# Mutating a minibinder against dethiobiotin synthase from Xanthomonadaceae

Target sequence: MQHPAFYVTGTDTGIGKTMGSTALLHALRARGHRAVGMKPVASGCEHTPQGWRNEDALALQAASDPQPDYATLNPYALPAPLAPELAAADVGVTLALEPIAHAFAQLRTQAEGVVVEGVGGGA

Starting binder: SETAQELLLRLISYAVKKGDEELEDRALDLFIRVQESPLSEEDIAGMEEMAEMVDDEEERERVEELIAEIVEEQ

Structure prediction before any mutation:
Amino acid sequence: MQHPAFYVTGTDTGIGKTMGSTALLHALRARGHRAVGMKPVASGCEHTPQGWRNEDALALQAASDPQPDYATLNPYALPAPLAPELAAADVGVTLALEPIAHAFAQLRTQAEGVVVEGVGGGA
Amino acid sequence: SETAQELLLRLISYAVKKGDEELEDRALDLFIRVQESPLSEEDIAGMEEMAEMVDDEEERERVEELIAEIVEEQ
């Protein structure tokens, strides 16, 4: 069985987007589904030996089963702790839909459910 | 509905934290349903039933406030 993508956005209502997204992943997995998270654009990334990493994206990766490749889960990992458009401008990157759509299609081949954590409201 | 998504994600998160598998399963069912269809009176009643499953009084009050907001949006 394959579910439609679950898009998690909006303003914080006391639990936060990542907590809601990881809880949703847990619930899908508890039901026996393969479920993977995706964070198409992340800002405020830390530099690591493996490259730029965002804490929320790492939490989604850890909650996924199977765990997707980081670059597929998070196509745009932007260093600056700014709104995504500003963080992208800071490094001269244009946020394009094609790489996001390609990564999403790859995740759909791995799982019955894909939980997409977007930038809603003020984030 | 954005408010319905917030309510149901809150219920799922609460259920996961408490290890309440029944609440978790019910909240997930409704979350999936409301992605596919507009809210019905039956969906709202299900939300109210799940609110009664929340043992923490403070959390239940917050859940009931969200349900009231959803009803006003209808």

Every structure and every effect on binding described here comes from computation, not from an experiment.

## Arg10 to Phe

The starting binder is the first reference. Its Arg10, in helix 1, rests against the target's Ile15. Mutating it to Phe is predicted to be deleterious. The ring still touches Ile15, and binder Val16 gains contact with target Ala23, so the contacts do not explain the loss.

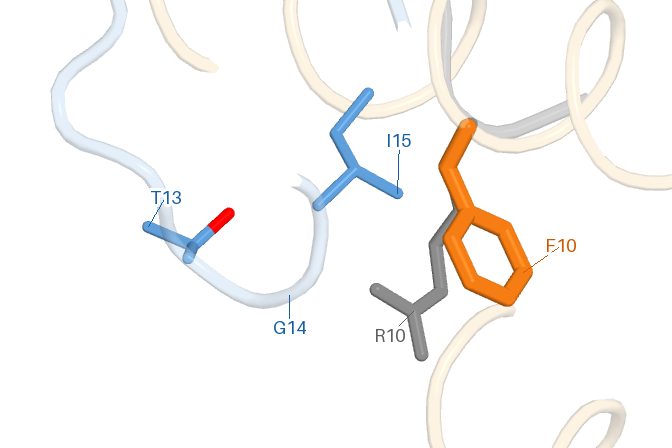
Arg10 to Phe near target Thr13, Gly14 and Ile15, with the old side chain gray, the new one orange and target residues blue. These views use one predicted model apiece and draw its polar contacts as dashes; only those that persist from model to model count as bonds in the text.

## Leu28 to Tyr

The binder's Leu28, in helix 2, nestles against Ala27, Leu28 and Arg31 of a target helix. Tyr here is predicted to be strongly deleterious. It keeps those neighbors and reaches target Leu24, but binder Ile12 loses Leu24 and binder Gln35 loses target Phe6. The larger ring probably crowds the interface.

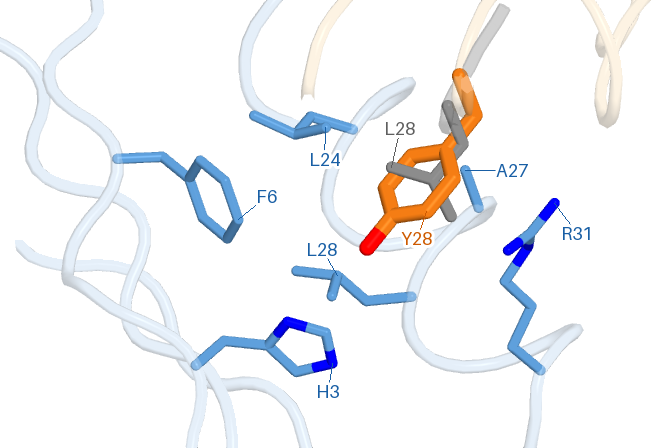
Leu28 to Tyr among target His3, Phe6, Leu24, Ala27, Leu28 and Arg31.

## Leu9 to Gly

Leu9, in binder helix 1, lies against target Val8 and Leu24. The mutation to Gly is predicted to be highly deleterious, and the variant cannot be placed reliably on the target. Gly removes the hydrophobic side chain and may also loosen the helix.

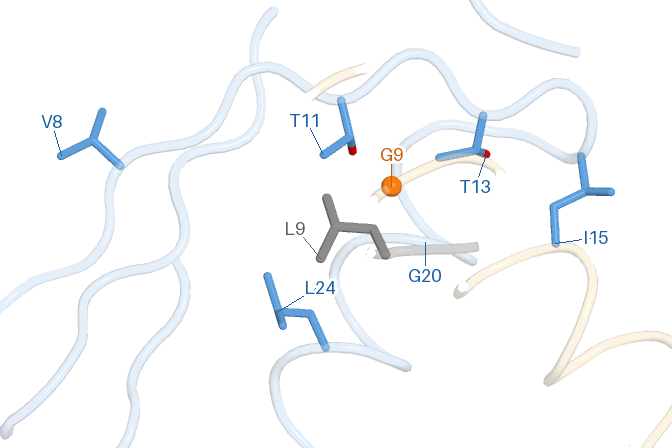
Leu9 to Gly near target Val8, Thr11, Thr13, Ile15, Gly20 and Leu24.

## Phe31 to Tyr

In binder helix 2, Phe31 touches target Phe6 and Leu24. Tyr is predicted to be beneficial, and this variant becomes the reference. The ring keeps both partners, while binder Val16 picks up target Ala23. No hydrogen bond to the target appears for the added hydroxyl, so the reason for the gain is unclear.

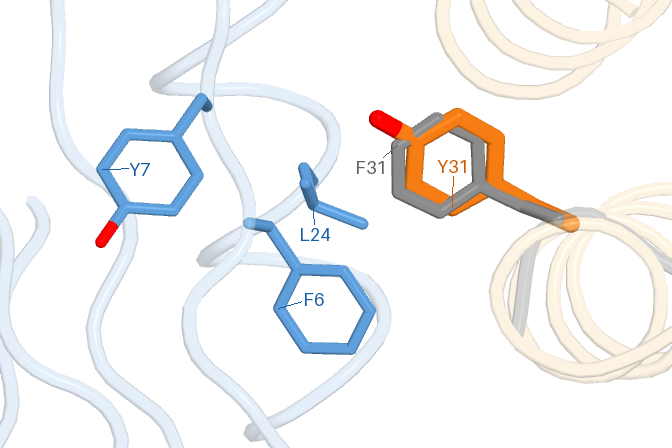
Phe31 to Tyr beside target Phe6, Tyr7 and Leu24.

## Gln35 to Asn

Farther along helix 2, the binder's Gln35 leans on target Phe6. Shortening it to Asn is predicted to be neutral, so Gln stays. Asn also touches Phe6, which suggests that either amide serves in this setting.

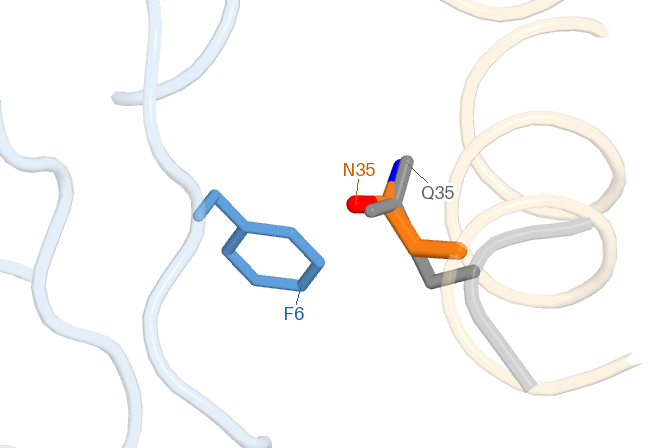
Gln35 to Asn next to target Phe6.

## Tyr31 to Val

The binder's new Tyr31 contacts target Phe6 and Leu24. Replacing it with Val is predicted to be beneficial, making this variant the reference. Val keeps only Phe6, and binder Ile12 and Val16 lose target Leu24 and Ala23, respectively. In exchange, binder Gln5 regains its starting hydrogen bond to the backbone of target Tyr7, and Gln35 forms one to the backbone of target Ala5. Val may let the binder settle against this strand, although size alone cannot explain why Tyr also outdoes Phe.

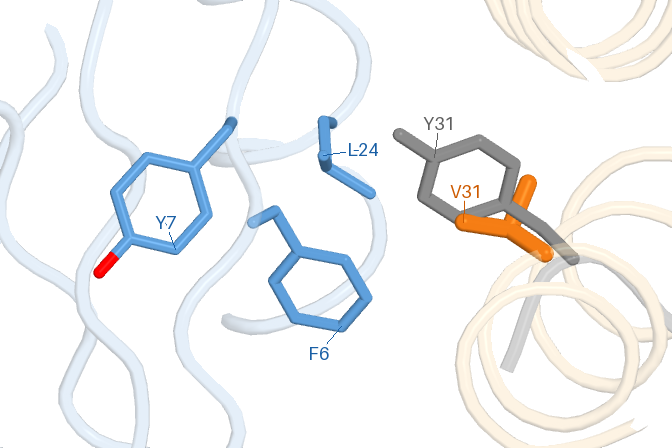
Tyr31 to Val beside target Phe6, Tyr7 and Leu24.

## Glu59 to Val

Glu59, in binder helix 4, makes no lasting contact with the target. Val in its place is predicted to be deleterious. It makes no steady contact either, so the cost may lie within the binder, since β-branched Val suits a helix less well than Glu.

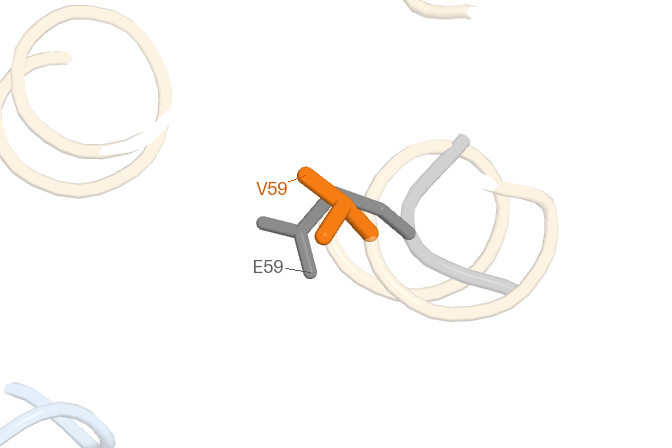
Glu59 to Val, with no target residue close enough to draw.

## Gln35 to Asn, revisited

With Val31 in place, binder Gln35 both touches target Phe6 and hydrogen-bonds to the backbone of Ala5. The mutation to Asn is now predicted to be deleterious. Asn keeps both interactions and bonds to the backbone of target Pro4, while binder Ile32 reaches target His3. However, binder Val31 loses Phe6, and binder Glu24 loses a hydrogen bond to the backbone of target Ala27. The shorter amide may pull the binder out of position to reach the strand. A mutation's effect can thus depend on its neighbors.

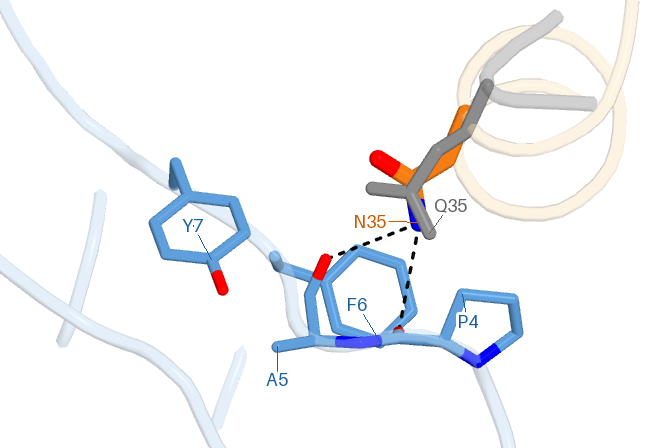
Gln35 to Asn along target Pro4, Ala5, Phe6 and Tyr7.

## Leu28 to Ile

The binder's Leu28 still sits against target Ala27, Leu28 and Arg31. Its isomer Ile is predicted to be severely deleterious, with no dependable binding arrangement emerging. Ile is just as hydrophobic but branches closer to the backbone. Together with the Tyr variant, this suggests that the site selects for shape.

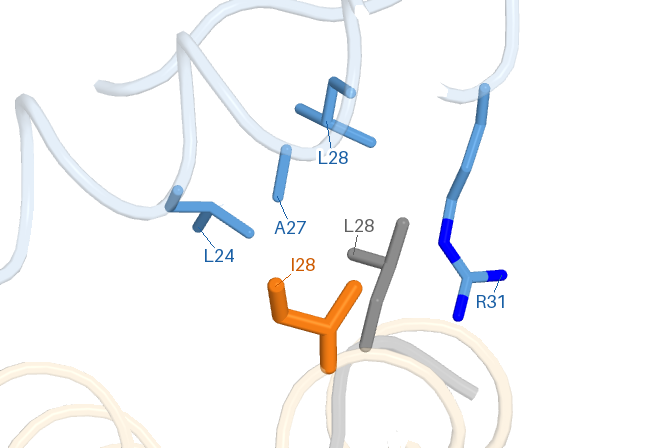
Leu28 to Ile among target Leu24, Ala27, Leu28 and Arg31.

## Leu66 to Gln

Leu66 belongs to binder helix 4 and has no persistent target partner. The mutation to Gln is predicted to be strongly deleterious. Gln also stays clear of the target, yet binder Val31 loses target Phe6. Leu66 may help hold the binder's helices together, a job that a polar amide would do poorly.

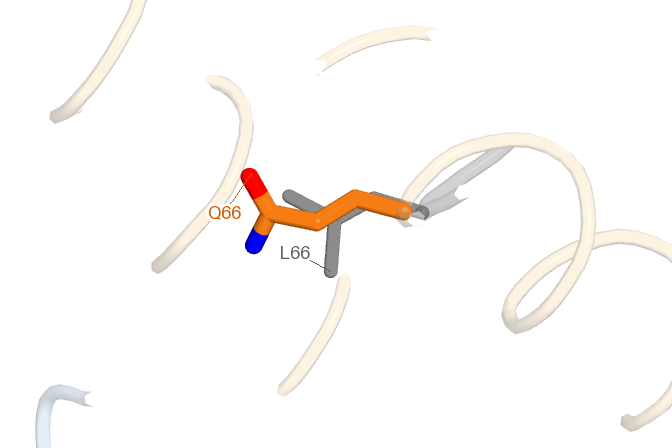
Leu66 to Gln, with no target residue within drawing range.

## Glu69 to Lys

Glu69, also in binder helix 4, does not steadily touch the target. Reversing its charge with Lys is predicted to be neutral, and the reference is unchanged. Lys likewise finds no partner on the target. The position probably faces solvent, where either charged, helix-friendly residue fits.

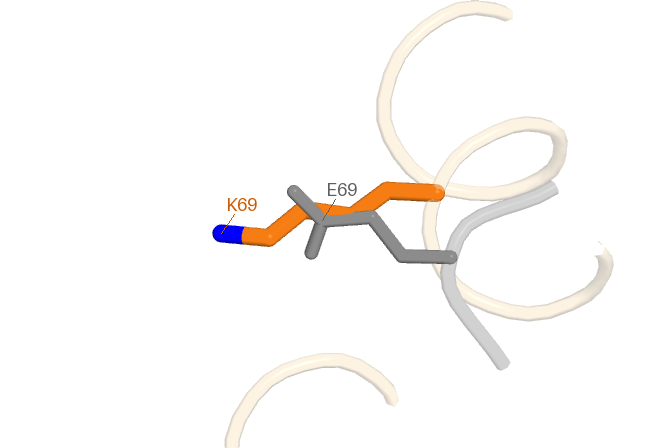
Glu69 to Lys, with no target residue near enough to show.

## Leu9 to Met

In the reference, binder Leu9 meets target Val8, Gly20 and Leu24. Met here is predicted to be highly deleterious. It keeps Gly20 and Leu24 but misses Val8, and binder Gln35 loses its bond to the backbone of target Ala5. The flexible, unbranched chain seems unable to bridge the target's strand and helix as Leu does.

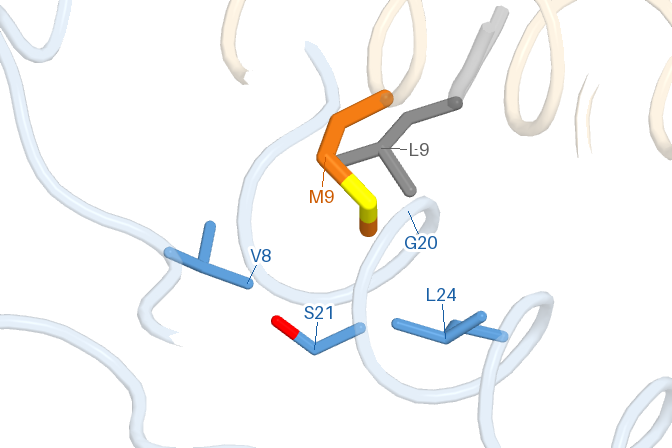
Leu9 to Met near target Val8, Gly20, Ser21 and Leu24.

## Asp29 to Glu

Asp29, in binder helix 2, forms a salt bridge with target Arg31. Although Glu conserves the charge, it is predicted to be strongly deleterious. It only grazes Arg31, binder Glu24 loses its bond to the backbone of target Ala27, and binder Val31 loses target Phe6. The extra methylene probably misplaces the carboxylate.

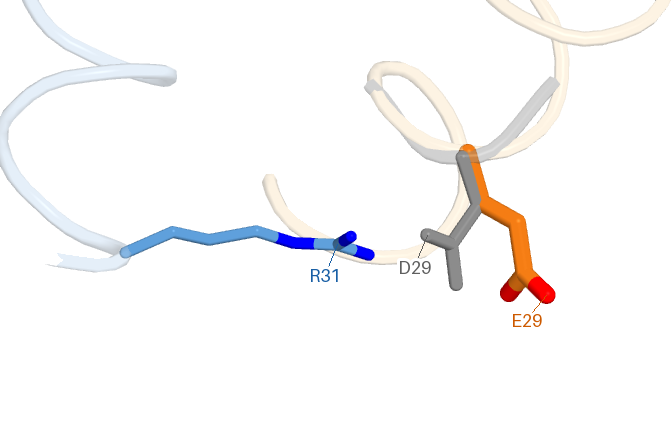
Asp29 to Glu beside target Arg31.

## Gln35 to Met

Binder Gln35 lies on target Phe6 and bonds to the backbone of Ala5. Exchanging it for Met is predicted to be severely deleterious, and the modelled complex becomes uncertain. Met has a similar reach but no amide to donate a hydrogen bond. Given the milder loss with Asn, the amide seems to matter most and its reach second.

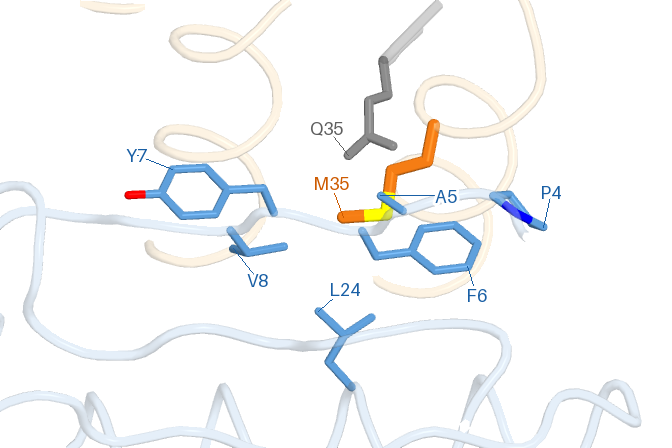
Gln35 to Met near target Pro4, Ala5, Phe6, Tyr7, Val8 and Leu24.

## Glu24 to Ile

Glu24, in binder helix 2, hydrogen-bonds to target His26 and the backbone of Ala27, and also rests on Ala27. The Ile mutation is predicted to be highly deleterious. Only the packing on Ala27 survives, and binder Val16 loses His26. A nonpolar side chain apparently cannot replace the hydrogen bonds that secure this part of the interface.

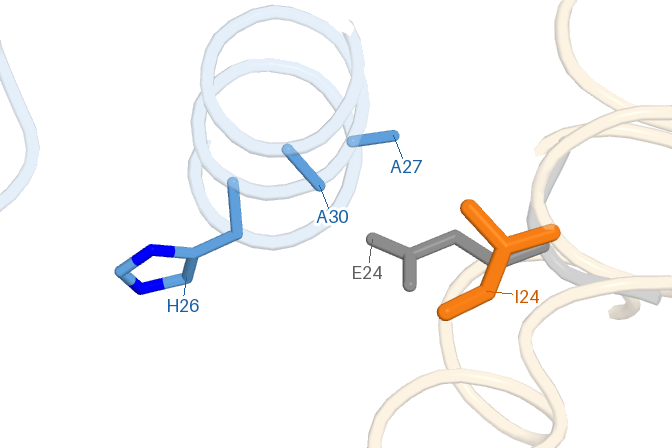
Glu24 to Ile beside target His26, Ala27 and Ala30.

## Val16 to Gly

Val16, in binder helix 1, touches target His26. Trimming it to Gly is predicted to be deleterious. Gly makes no steady target contact, binder Glu24 loses its bonds to His26 and Ala27, and binder Val31 loses target Phe6. Val16 may hold His26 in place for Glu24, and Gly may also weaken the helix.

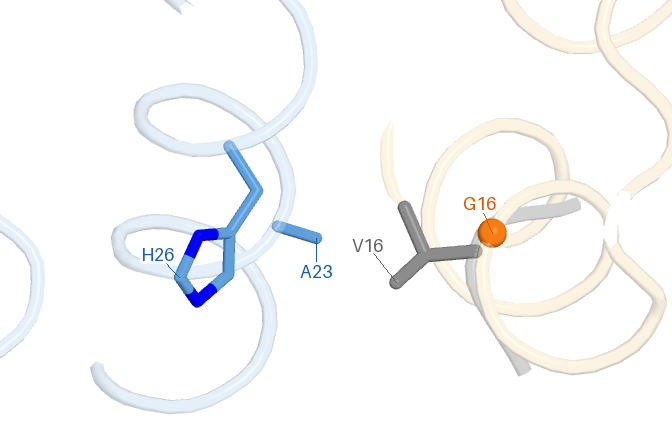
Val16 to Gly near target Ala23 and His26.

## Leu9 to Thr

Binder Leu9 spans target Val8, Gly20 and Leu24. The mutation to Thr is predicted to be strongly deleterious and yields no trustworthy placement of the binder. Thr is probably too short and polar for this patch. With Gly and Met also faring poorly, both the size and the branching of Leu appear important.

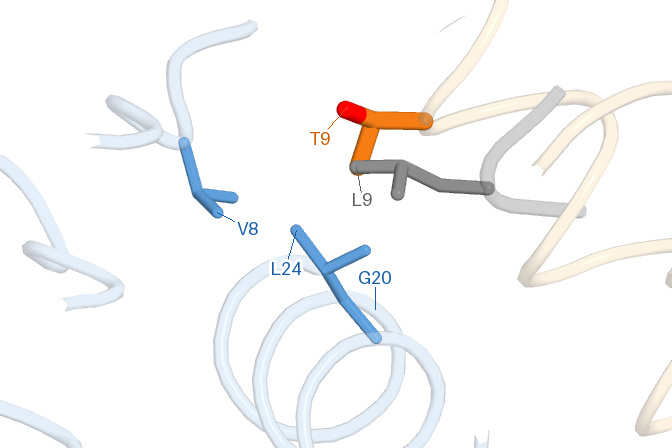
Leu9 to Thr near target Val8, Gly20 and Leu24.

## The resulting design

Best design overall: SETAQELLLRLISYAVKKGDEELEDRALDLVIRVQESPLSEEDIAGMEEMAEMVDDEEERERVEELIAEIVEEQ

It differs from the start only by Phe31 to Val, reached by way of Tyr. It is predicted to bind better than the starting binder, and its interface is modelled with confidence.

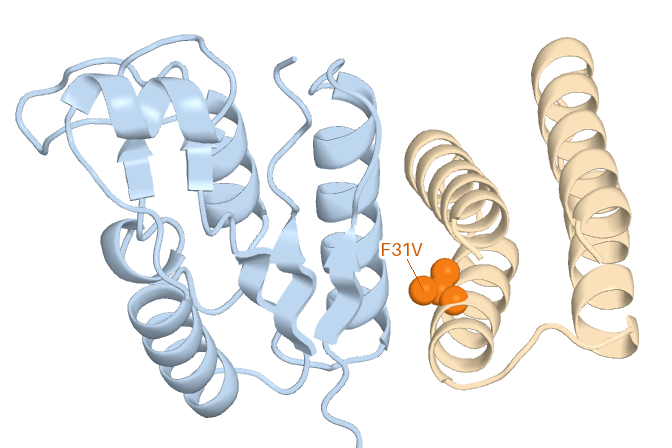
The final complex, with the target pale blue, the binder pale orange and the changed side chain as orange spheres.

## What this target wants from a binder

The predictions favor closely fitted aliphatic side chains at the heart of the interface. Binder position 9 prefers Leu against target Val8, Gly20 and Leu24, and position 28 prefers Leu against target Ala27, Leu28 and Arg31. At binder position 31, Val does better than either aromatic residue tried beside target Phe6, while Val16 covers target His26.

Around these, the predictions favor polar groups of suitable length: binder Gln35 for the backbone of target Ala5, Glu24 for target His26 and Ala27, and Asp29 for target Arg31. Binder Gln5, Ile12, Asp25 and Ile32 contact target Tyr7, Ala23, Arg31 and Phe6, respectively, but alternatives there are untested.

The computed outcomes argue against reshaping the binder's interface leucines, introducing Gly into helix 1, lengthening Asp29, or making Glu24 or Gln35 nonpolar. They also favor keeping binder Arg10 and, away from the interface, Glu59 and especially Leu66, whereas position 69 accepts either charge.